Researcher: The target is a Gfo/Idh/MocA family protein from Alphaproteobacteria.

Target sequence: MTTWGLIGASTIAAEHMIGAFRSNGGQITSVLSADAERAERYAEAHGITRGMTSLEEMLADPGLDAVYISTTNEKHFAQAMAAIAAGKHVLCEKPLATTIGDA

Starting nanobody, numbered sequentially: QVQLVESGGGLVQAGDSLTLSCAASGRTSIIHYMGWFRQHPGKEREFVASIEVADGKLYYADSVKGRFTISRDDVKNMVYLQMNSLKPEDTAVYYCAAITMIPLGGSPFLVAYWGQGTQVTVSS

Predicted complex (target, then binder):
């Protein structure tokens, strides 16, 4: 069983992925948002154990296996590298082609 | 499978320079980033620097920006970390990393491959 953390409390795309993770025998124990109330409401709405605001605290959990990152490009790389440094598997929401206009 | 071999670690004085090297072999065509992480005694591993293979974009941790320079030999799949103005706080085991990107249901899945680590010790 894979234990997931969600980095970013995104709406439609993450709701799809929450279902996909659970269908494959995974569980989701945390969601990260810079806004504590958003993190808590999202966690409650989706049956997630904990809303969090600290990436460092999320990644320090030895029970966490993987993270799903749905944040903006500005934060995306740093969050991915922090998760990799902590030995977590990383799944990213979006490809990198944001500036060319032909996506 | 990607294999990584670091070299160049050692004991130096504060203010000295040191160059680390990393050779990648195996399925190197799937590598998206190459770079360096480090682990201080008793602490979690942290990001230092990386190069995105496709376009050469460079990324640095704030703690090393302006002192460390990462570079890559594209033909040989070698990555180098030039460490200048070394401080005792830079003392750590330095790990080369190759980060691959695999599509998983249309989303990029990152898989990291690690070298064995090389010790850098900076004495005052």
């Amino acid at each position: 069983m894979t234990t997931w953390g969600l980095i970013g409390a995104s709406t439609i795309a993450a709701e799809h992925m929450i279902g996909a993770f659970r269908s494959n025998g995974g569980q989701i124990t945390s969601v990260l948002s810079a806004d504590a109330e958003r993190a808590e409401r999202y966690a409650e709405a989706h049956g997630i154990t904990r809303g969090m605001t600290s990436l460092e605290e999320m990644l320090a959990d030895p029970g966490l296996d993987a993270v799903y990152i749905s944040t903006t490009n500005e934060k995306h790389f740093a969050q991915a590298m922090a998760a990799i440094a902590a030995g977590k598997h990383v799944l990213c929401e979006k490809p990198l082609a944001t500036t060319i206009g032909d996506a | 499978q990607v294999q990584l071999v670091e070299s160049g670690g050692g004991l130096v004085q504060a203010g000295d320079s040191l160059t680390l090297s990393c050779a990648a072999s195996g399925r190197t065509s799937i590598i998206h980033y190459m770079g360096w992480f480090r682990q201080h005694p008793g602490k979690e591993r942290e990001f230092v620097a990386s190069i995105e293979v496709a376009d050469g974009k460079l990324y640095y941790a704030d703690s090393v920006k302006g002192r460390f320079t990462i570079s890559r030999d594209d033909v040989k799949n070698m990555v180098y970390l030039q460490m200048n103005s070394l401080k005792p706080e830079d003392t750590a085991v330095y790990y080369c990393a190759a980060i691959t990107m695999i599509p998983l249901g249309g989303s990029p899945f990152l898989v990291a491959y690690w070298g064995q680590g090389t010790q850098v010790t900076v004495s005052s």

Modeller: Everything said here about structure and binding comes from computational prediction rather than measurement.

Researcher: The first trial changes the binder's Y to F at position 33 in CDR1, and I to M at 99 and L to G at 104 in CDR3. Y33 touches target F77, I99 touches target M81 and I84, and L104 touches target L91. What happens?

Modeller: Computed binding drops sharply, and no reliable pose emerges. Disturbing several hydrophobic contacts together may be too much, but no single mutation can be blamed.

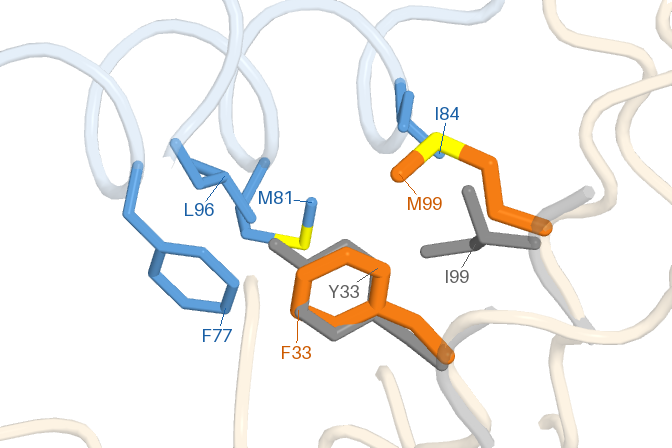
Binder I to M at 99 and Y to F at 33, overlaid on the parent's pose near target F77, M81 and I84, with old side chains gray, new ones orange and target residues blue. Here and below, any dashes link polar atoms that lie close in one sampled model; some don't hold up in repeat predictions, and the text doesn't count them.

Researcher: Back on the starting design, what about S to L at 50 in CDR2, with L to M at 110 and A to L at 112 in CDR3? S50 and A112 graze target F77 and I84, respectively. L110 packs against target I84, V90 and C92, and hydrogen-bonds to V90, backbone to backbone.

Modeller: This ranks worse. L50 packs against target F77 and M81, L112 meets I84, and M110 trades C92 for L96. But binder Y33 and I99 lose their packing, so the added bulk may displace existing contacts.

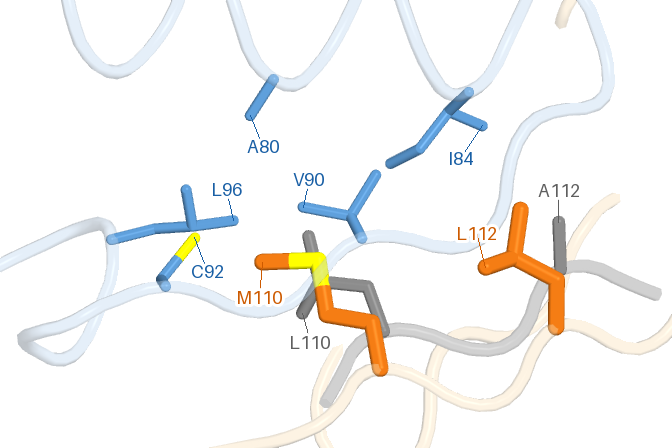
L to M at 110 and A to L at 112, near target I84, V90, C92 and L96.

Researcher: And L to V at 110 with A to M at 112, at those same sites?

Modeller: Predicted affinity is lower. V110 keeps the backbone bond but misses target C92, and M112 gains target I84 as binder I99 loses it. New contacts with target P95 and L96 apparently don't compensate. Leucine may fit position 110 best.

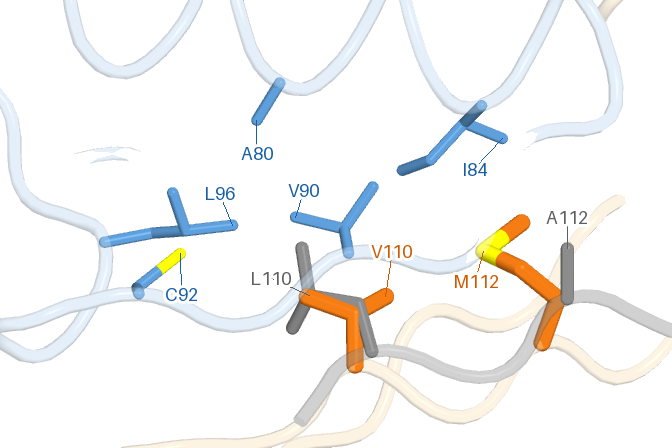
L to V at 110 and A to M at 112, near target I84, V90 and C92.

Researcher: In CDR2, what about S to Q at 50 and Y to W at 59? Y59 rests against target F77, which S50 only brushes.

Modeller: The pair is predicted to impair binding greatly, leaving no trustworthy pose. Two larger side chains may crowd F77.

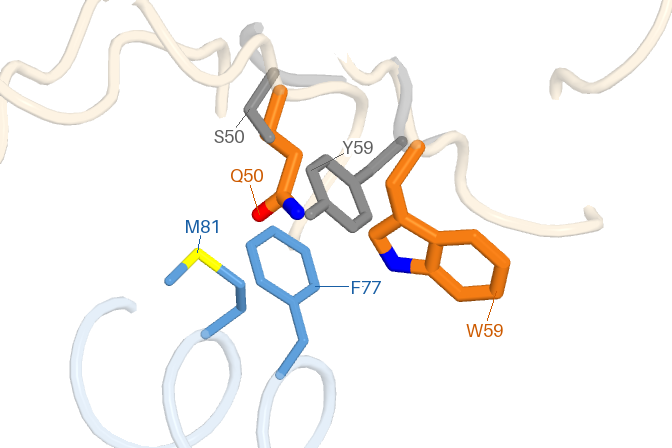
S to Q at 50 and Y to W at 59, overlaid on the parent's pose near target F77 and M81.

Researcher: Next is Y to L at 33, against target F77, and P to A at 108 in CDR3. P108 packs against target C92 and shares a backbone hydrogen bond with it.

Modeller: Computed binding goes up, and this becomes the parent. L33 still touches F77, while A108 keeps the bond but loses the packing. The contacts don't explain the gain, though removing proline may let the loop settle along the target's strand.

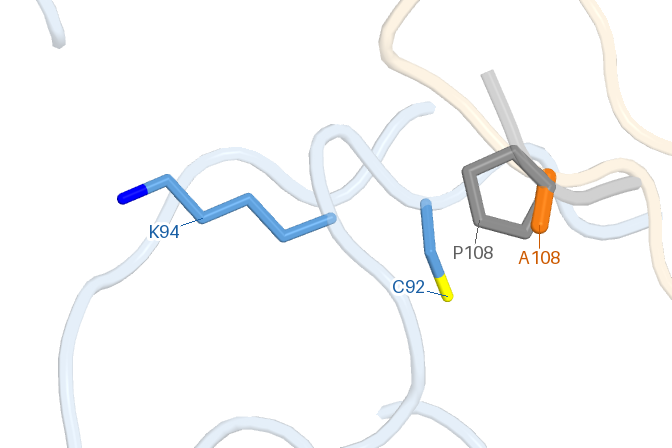
P to A at 108, near target C92 and K94.

Researcher: What about L to V at 33 and Y to T at 59, both touching target F77, plus G to E at 106 in CDR3, which skims target E93 and K94?

Modeller: The ranking hardly moves, so the parent stays. V33 largely loses F77, T59 keeps it, and E106 makes a backbone hydrogen bond with K94. Loss and gain may cancel.

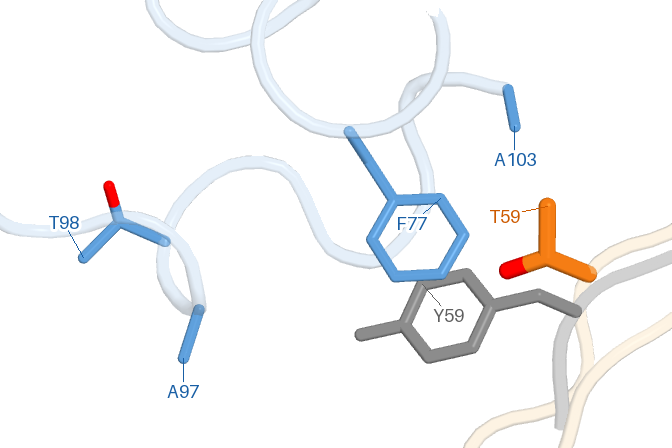
Y to T at 59, near target F77, A97 and T98.

Researcher: Suppose we change L to R at 33, beside target F77, and F to A at 109 in CDR3, which covers target H89, V90 and L91.

Modeller: That ranks far worse. R33 bonds to the backbone of target T72 and touches H76 and F77, while A109 makes little contact. The pose shifts, pulling binder framework residues F37 and R45 off target A85. Arginine's polar tip may favor a poorer placement, or alanine may be too small.

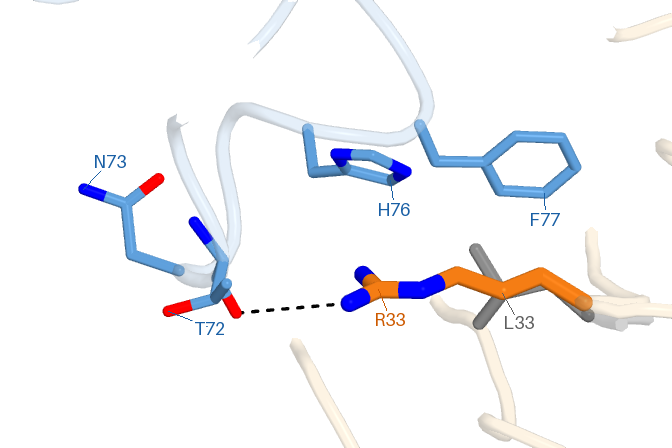
L to R at 33, with the parent overlaid on the new pose, near target T72, H76 and F77.

Researcher: How about L to W at 104, now only grazing target L91, and F to Y at 109, over target H89, V90 and L91?

Modeller: Predicted affinity is about the same. W104 reaches target M17 and L91, while Y109 hydrogen-bonds to H89 but leaves L91. Binder S107 also bonds to target E93. New hydrogen bonds may only replace those made with water.

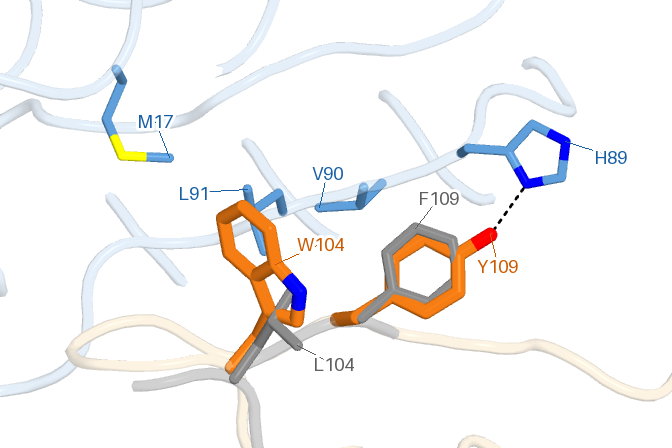
L to W at 104 and F to Y at 109, near target M17, H89 and L91.

Researcher: Next come K to L at 57 in CDR2, Y to E at 59 and L to G at 110. K57 has no stable contact, Y59 touches target F77, and L110 packs against target I84 and V90, with its backbone bond.

Modeller: Computed binding falls steeply, with no dependable pose. Glycine strips away a hydrophobic side chain and glutamate puts charge beside F77. Either could be responsible.

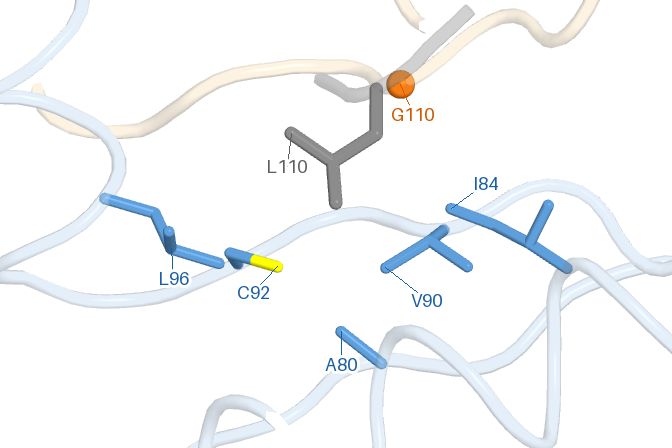
L to G at 110, near target I84, V90 and C92.

Researcher: And Y to M at 59, against target F77, with S to Y at 107 in CDR3, against target L91?

Modeller: It ranks level with the parent, which stays. M59 keeps F77 and adds target I100, while Y107 spreads over M17, Y68, C92 and E93. Broader contact alone doesn't seem to help.

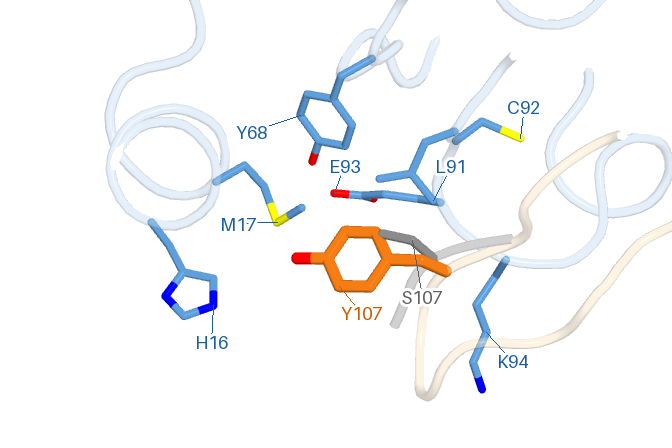
S to Y at 107, near target M17, Y68, C92 and E93.

Researcher: What about S to A at 107, F to L at 109 and A to V at 112? S107 touches target L91, F109 covers H89 through L91, and A112 brushes I84.

Modeller: These are predicted to improve binding, giving a new parent. A107 touches target L91 and E93, and V112 packs against I84. L109 makes only light contact, binder R45 loses its bond to target A85, and binder L110 leaves I84. Compact nonpolar side chains may fit more comfortably, though none gets individual credit.

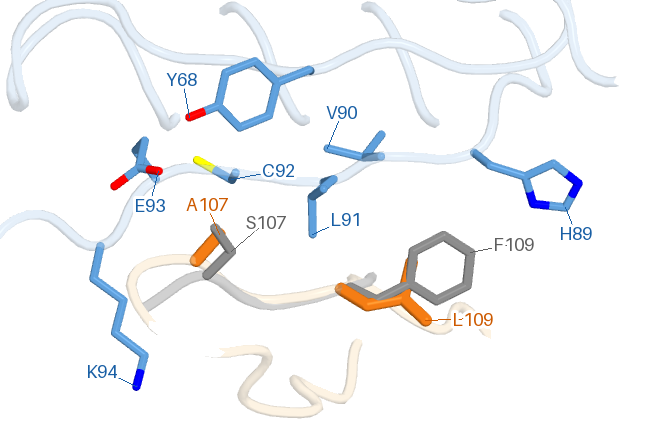
S to A at 107 and F to L at 109, near target V90, L91 and E93.

Researcher: Then L to Y at 33, on target F77, with V to E at 111 in CDR3, which has no lasting contact?

Modeller: Computed binding is essentially unchanged. Y33 touches F77 and E111 stays free. Position 33 seems to accept either residue, hinting that the earlier gain owed more to replacing P108.

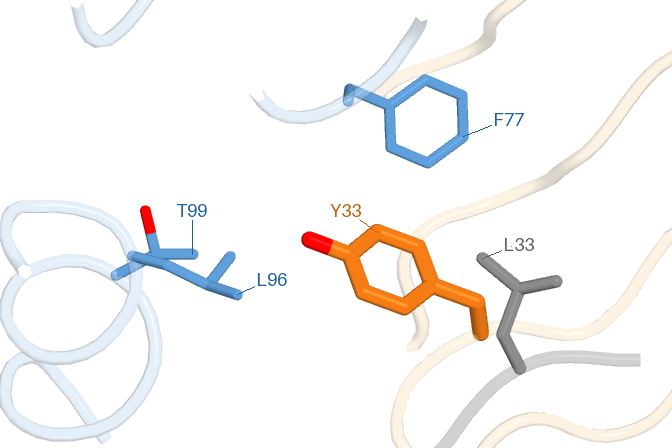
L to Y at 33, near target F77 and L96.

Researcher: Within CDR3, what about M to R at 101, G to Y at 106 and A to F at 108? M101 has no persistent contact, while G106 and A108 make backbone bonds with target K94 and C92, respectively.

Modeller: Predicted affinity is higher, and all three carry forward. Both bonds survive. Y106 reaches the target's helical I12, H16 and M17, F108 lies against K94, and R101 stays free. Binder L109 and L110 also pack against target L91 and C92. The rings probably bury more nonpolar surface, including the lysine's hydrocarbon stem.

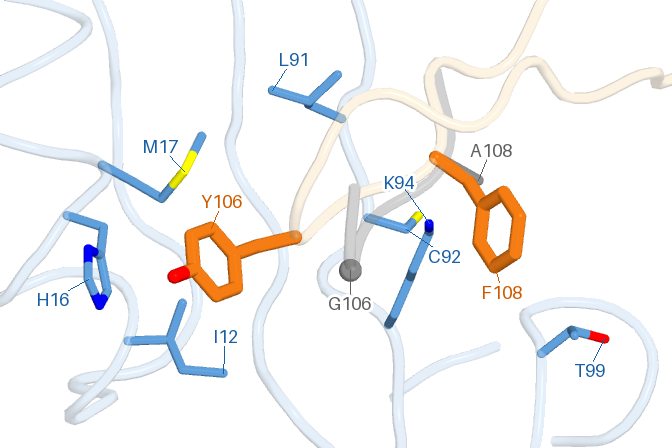
G to Y at 106 and A to F at 108, near target I12, H16, M17 and K94.

Researcher: Now take R to E at 101, F to A at 108 and V to A at 112. R101 is free, F108 touches target K94, and V112 touches target I84.

Modeller: The variant ranks worse. E101 bonds to the backbone of target L96, but the alanines give up most of that packing. Binder G105 loses its bond to target K94, and binder Y106 leaves target I12, suggesting the whole loop loosens.

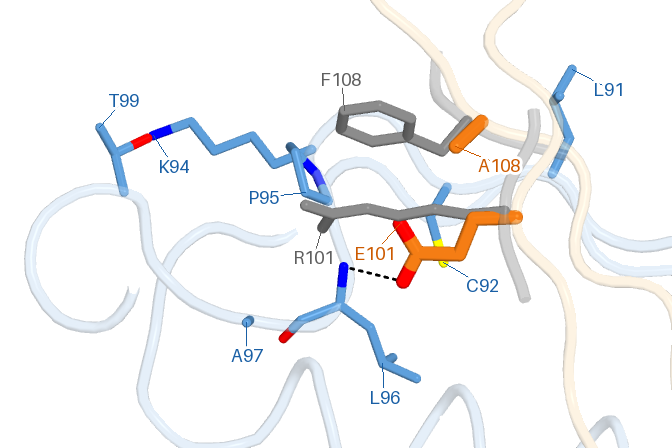
R to E at 101 and F to A at 108, near target C92, K94 and L96.

Researcher: What about Y to Q at 106, over target I12, H16 and M17, and A to Y at 107, against target L91?

Modeller: Computed binding goes down. Q106 keeps only the backbone bond. Y107 adds target M17, Y68, C92 and E93, but a ring there apparently cannot substitute for one at 106.

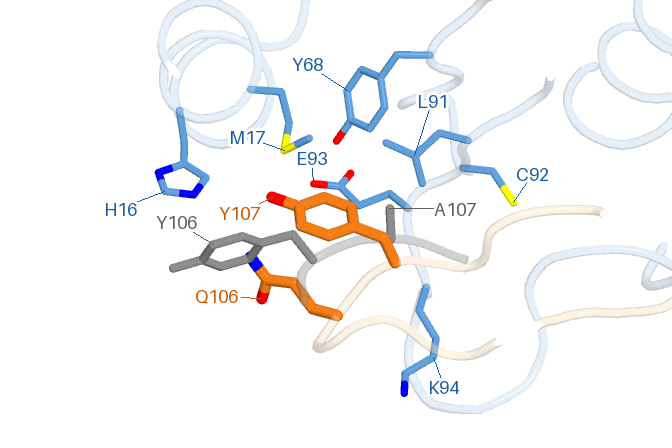
Y to Q at 106 and A to Y at 107, near target H16, M17, Y68 and L91.

Researcher: And R to Q at 101, P to W at 103 and Y to T at 106, all in CDR3? R101 is free, P103 skims target K94, and Y106 covers that helical patch.

Modeller: Predicted affinity holds steady, so the parent stays. T106 only brushes target M17 and W103 finds no stable partner. The pose shifts, and binder Q101, L33, F108 and L110 gain contacts around target P95 and L96, which may offset the lost tyrosine.

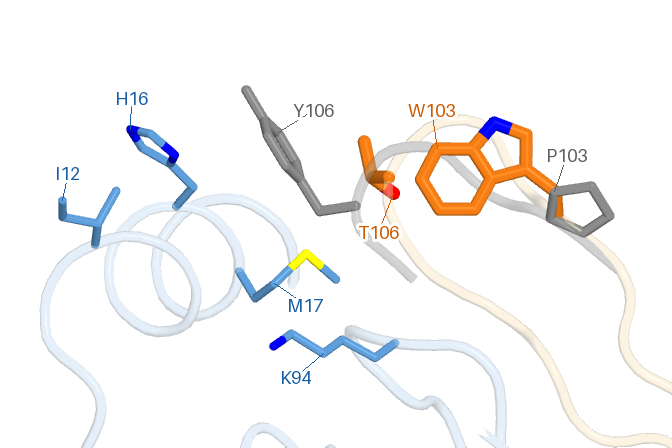
P to W at 103 and Y to T at 106, near target I12, H16, M17 and K94.

Researcher: What if we restore two starting residues, Y to G at 106, on the helical patch, and F to P at 108, on target K94?

Modeller: That ranks much worse. The pose moves, G106 loses steady contact, and binder G105 loses its bond to K94, although P108 still holds target C92. Removing both rings probably leaves the loop poorly anchored.

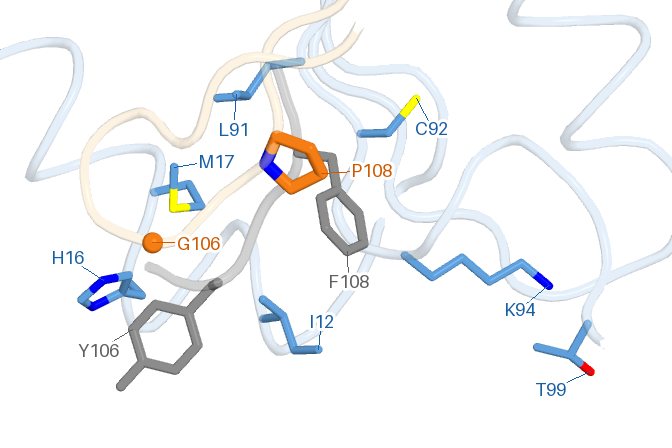
Y to G at 106 and F to P at 108, near target H16, M17, C92 and K94.

Researcher: How about L to M at 33, L to Y at 104 and Y to L at 106? L33 touches target F77, L104 grazes L91, and Y106 spans I12, H16 and M17.

Modeller: Together they are predicted to impair binding. M33 keeps F77 and Y104 packs against L91. L106 retains H16 and M17 but misses I12, so its shorter reach may matter.

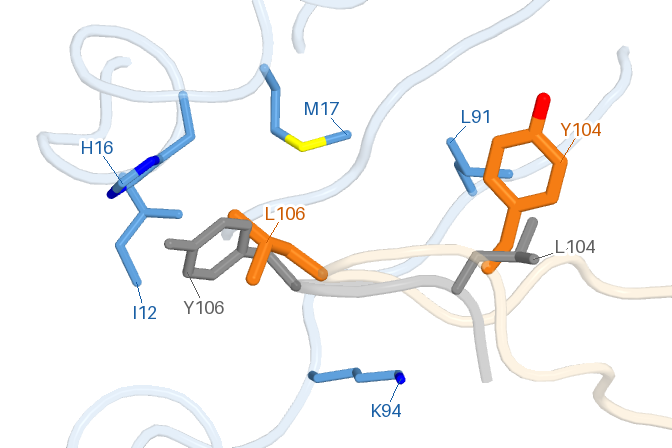
L to Y at 104 and Y to L at 106, near target I12, H16, M17 and L91.

Researcher: And S to L at 50, skimming target F77, with F to I at 108, against target K94?

Modeller: Computed binding stays much the same. I108 preserves the packing and backbone bond, so this position may need bulk rather than a ring. L50 gains target F77 and M81 while binder L33 loses F77, apparently an even trade.

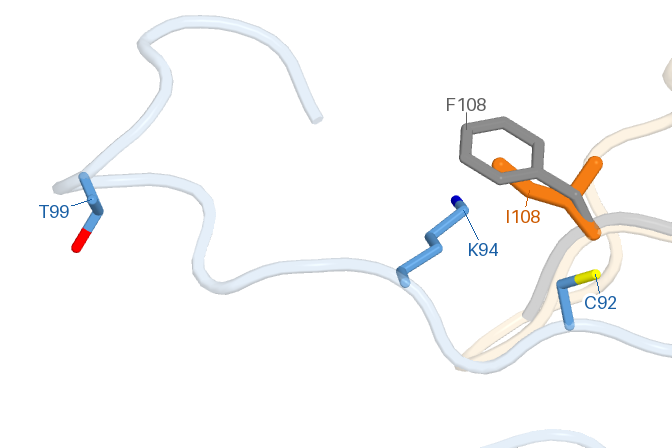
F to I at 108, near target C92, K94 and T99.

Researcher: Which design is best overall, and what does this target want?

Modeller: The best is the parent carrying L33, R101, Y106, A107, F108, L109 and V112. It ranks far above the start, with a confidently predicted interface.

Its sequence: QVQLVESGGGLVQAGDSLTLSCAASGRTSIIHLMGWFRQHPGKEREFVASIEVADGKLYYADSVKGRFTISRDDVKNMVYLQMNSLKPEDTAVYYCAAITRIPLGYAFLLVVYWGQGTQVTVSS

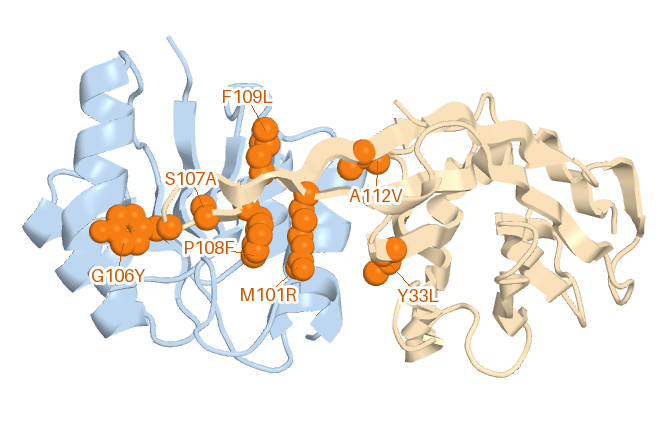
The final complex, with the target pale blue, the binder pale orange and side chains that differ from the start as orange spheres.

The predictions favor nonpolar cover for the target's helical F77, M81, I84 and A85, supplied by binder L33, F37, F47, Y59, I99, V112 and W114. They also favor a CDR3 whose backbone hydrogen-bonds to target V90, C92 and K94 through binder positions 110, 108, 106 and 105.

Along that loop, the preferred side chains are tyrosine at 106 for target I12, H16 and M17, alanine at 107, a bulky hydrophobic residue at 108 for target K94, and leucines at 109 and 110.

The predictions disfavor charge or crowding beside target F77, replacing binder L110, and stripping the large side chains from 106 and 108 together. Since every trial combines mutations, these preferences remain inferences, and extra contacts often bring no predicted gain.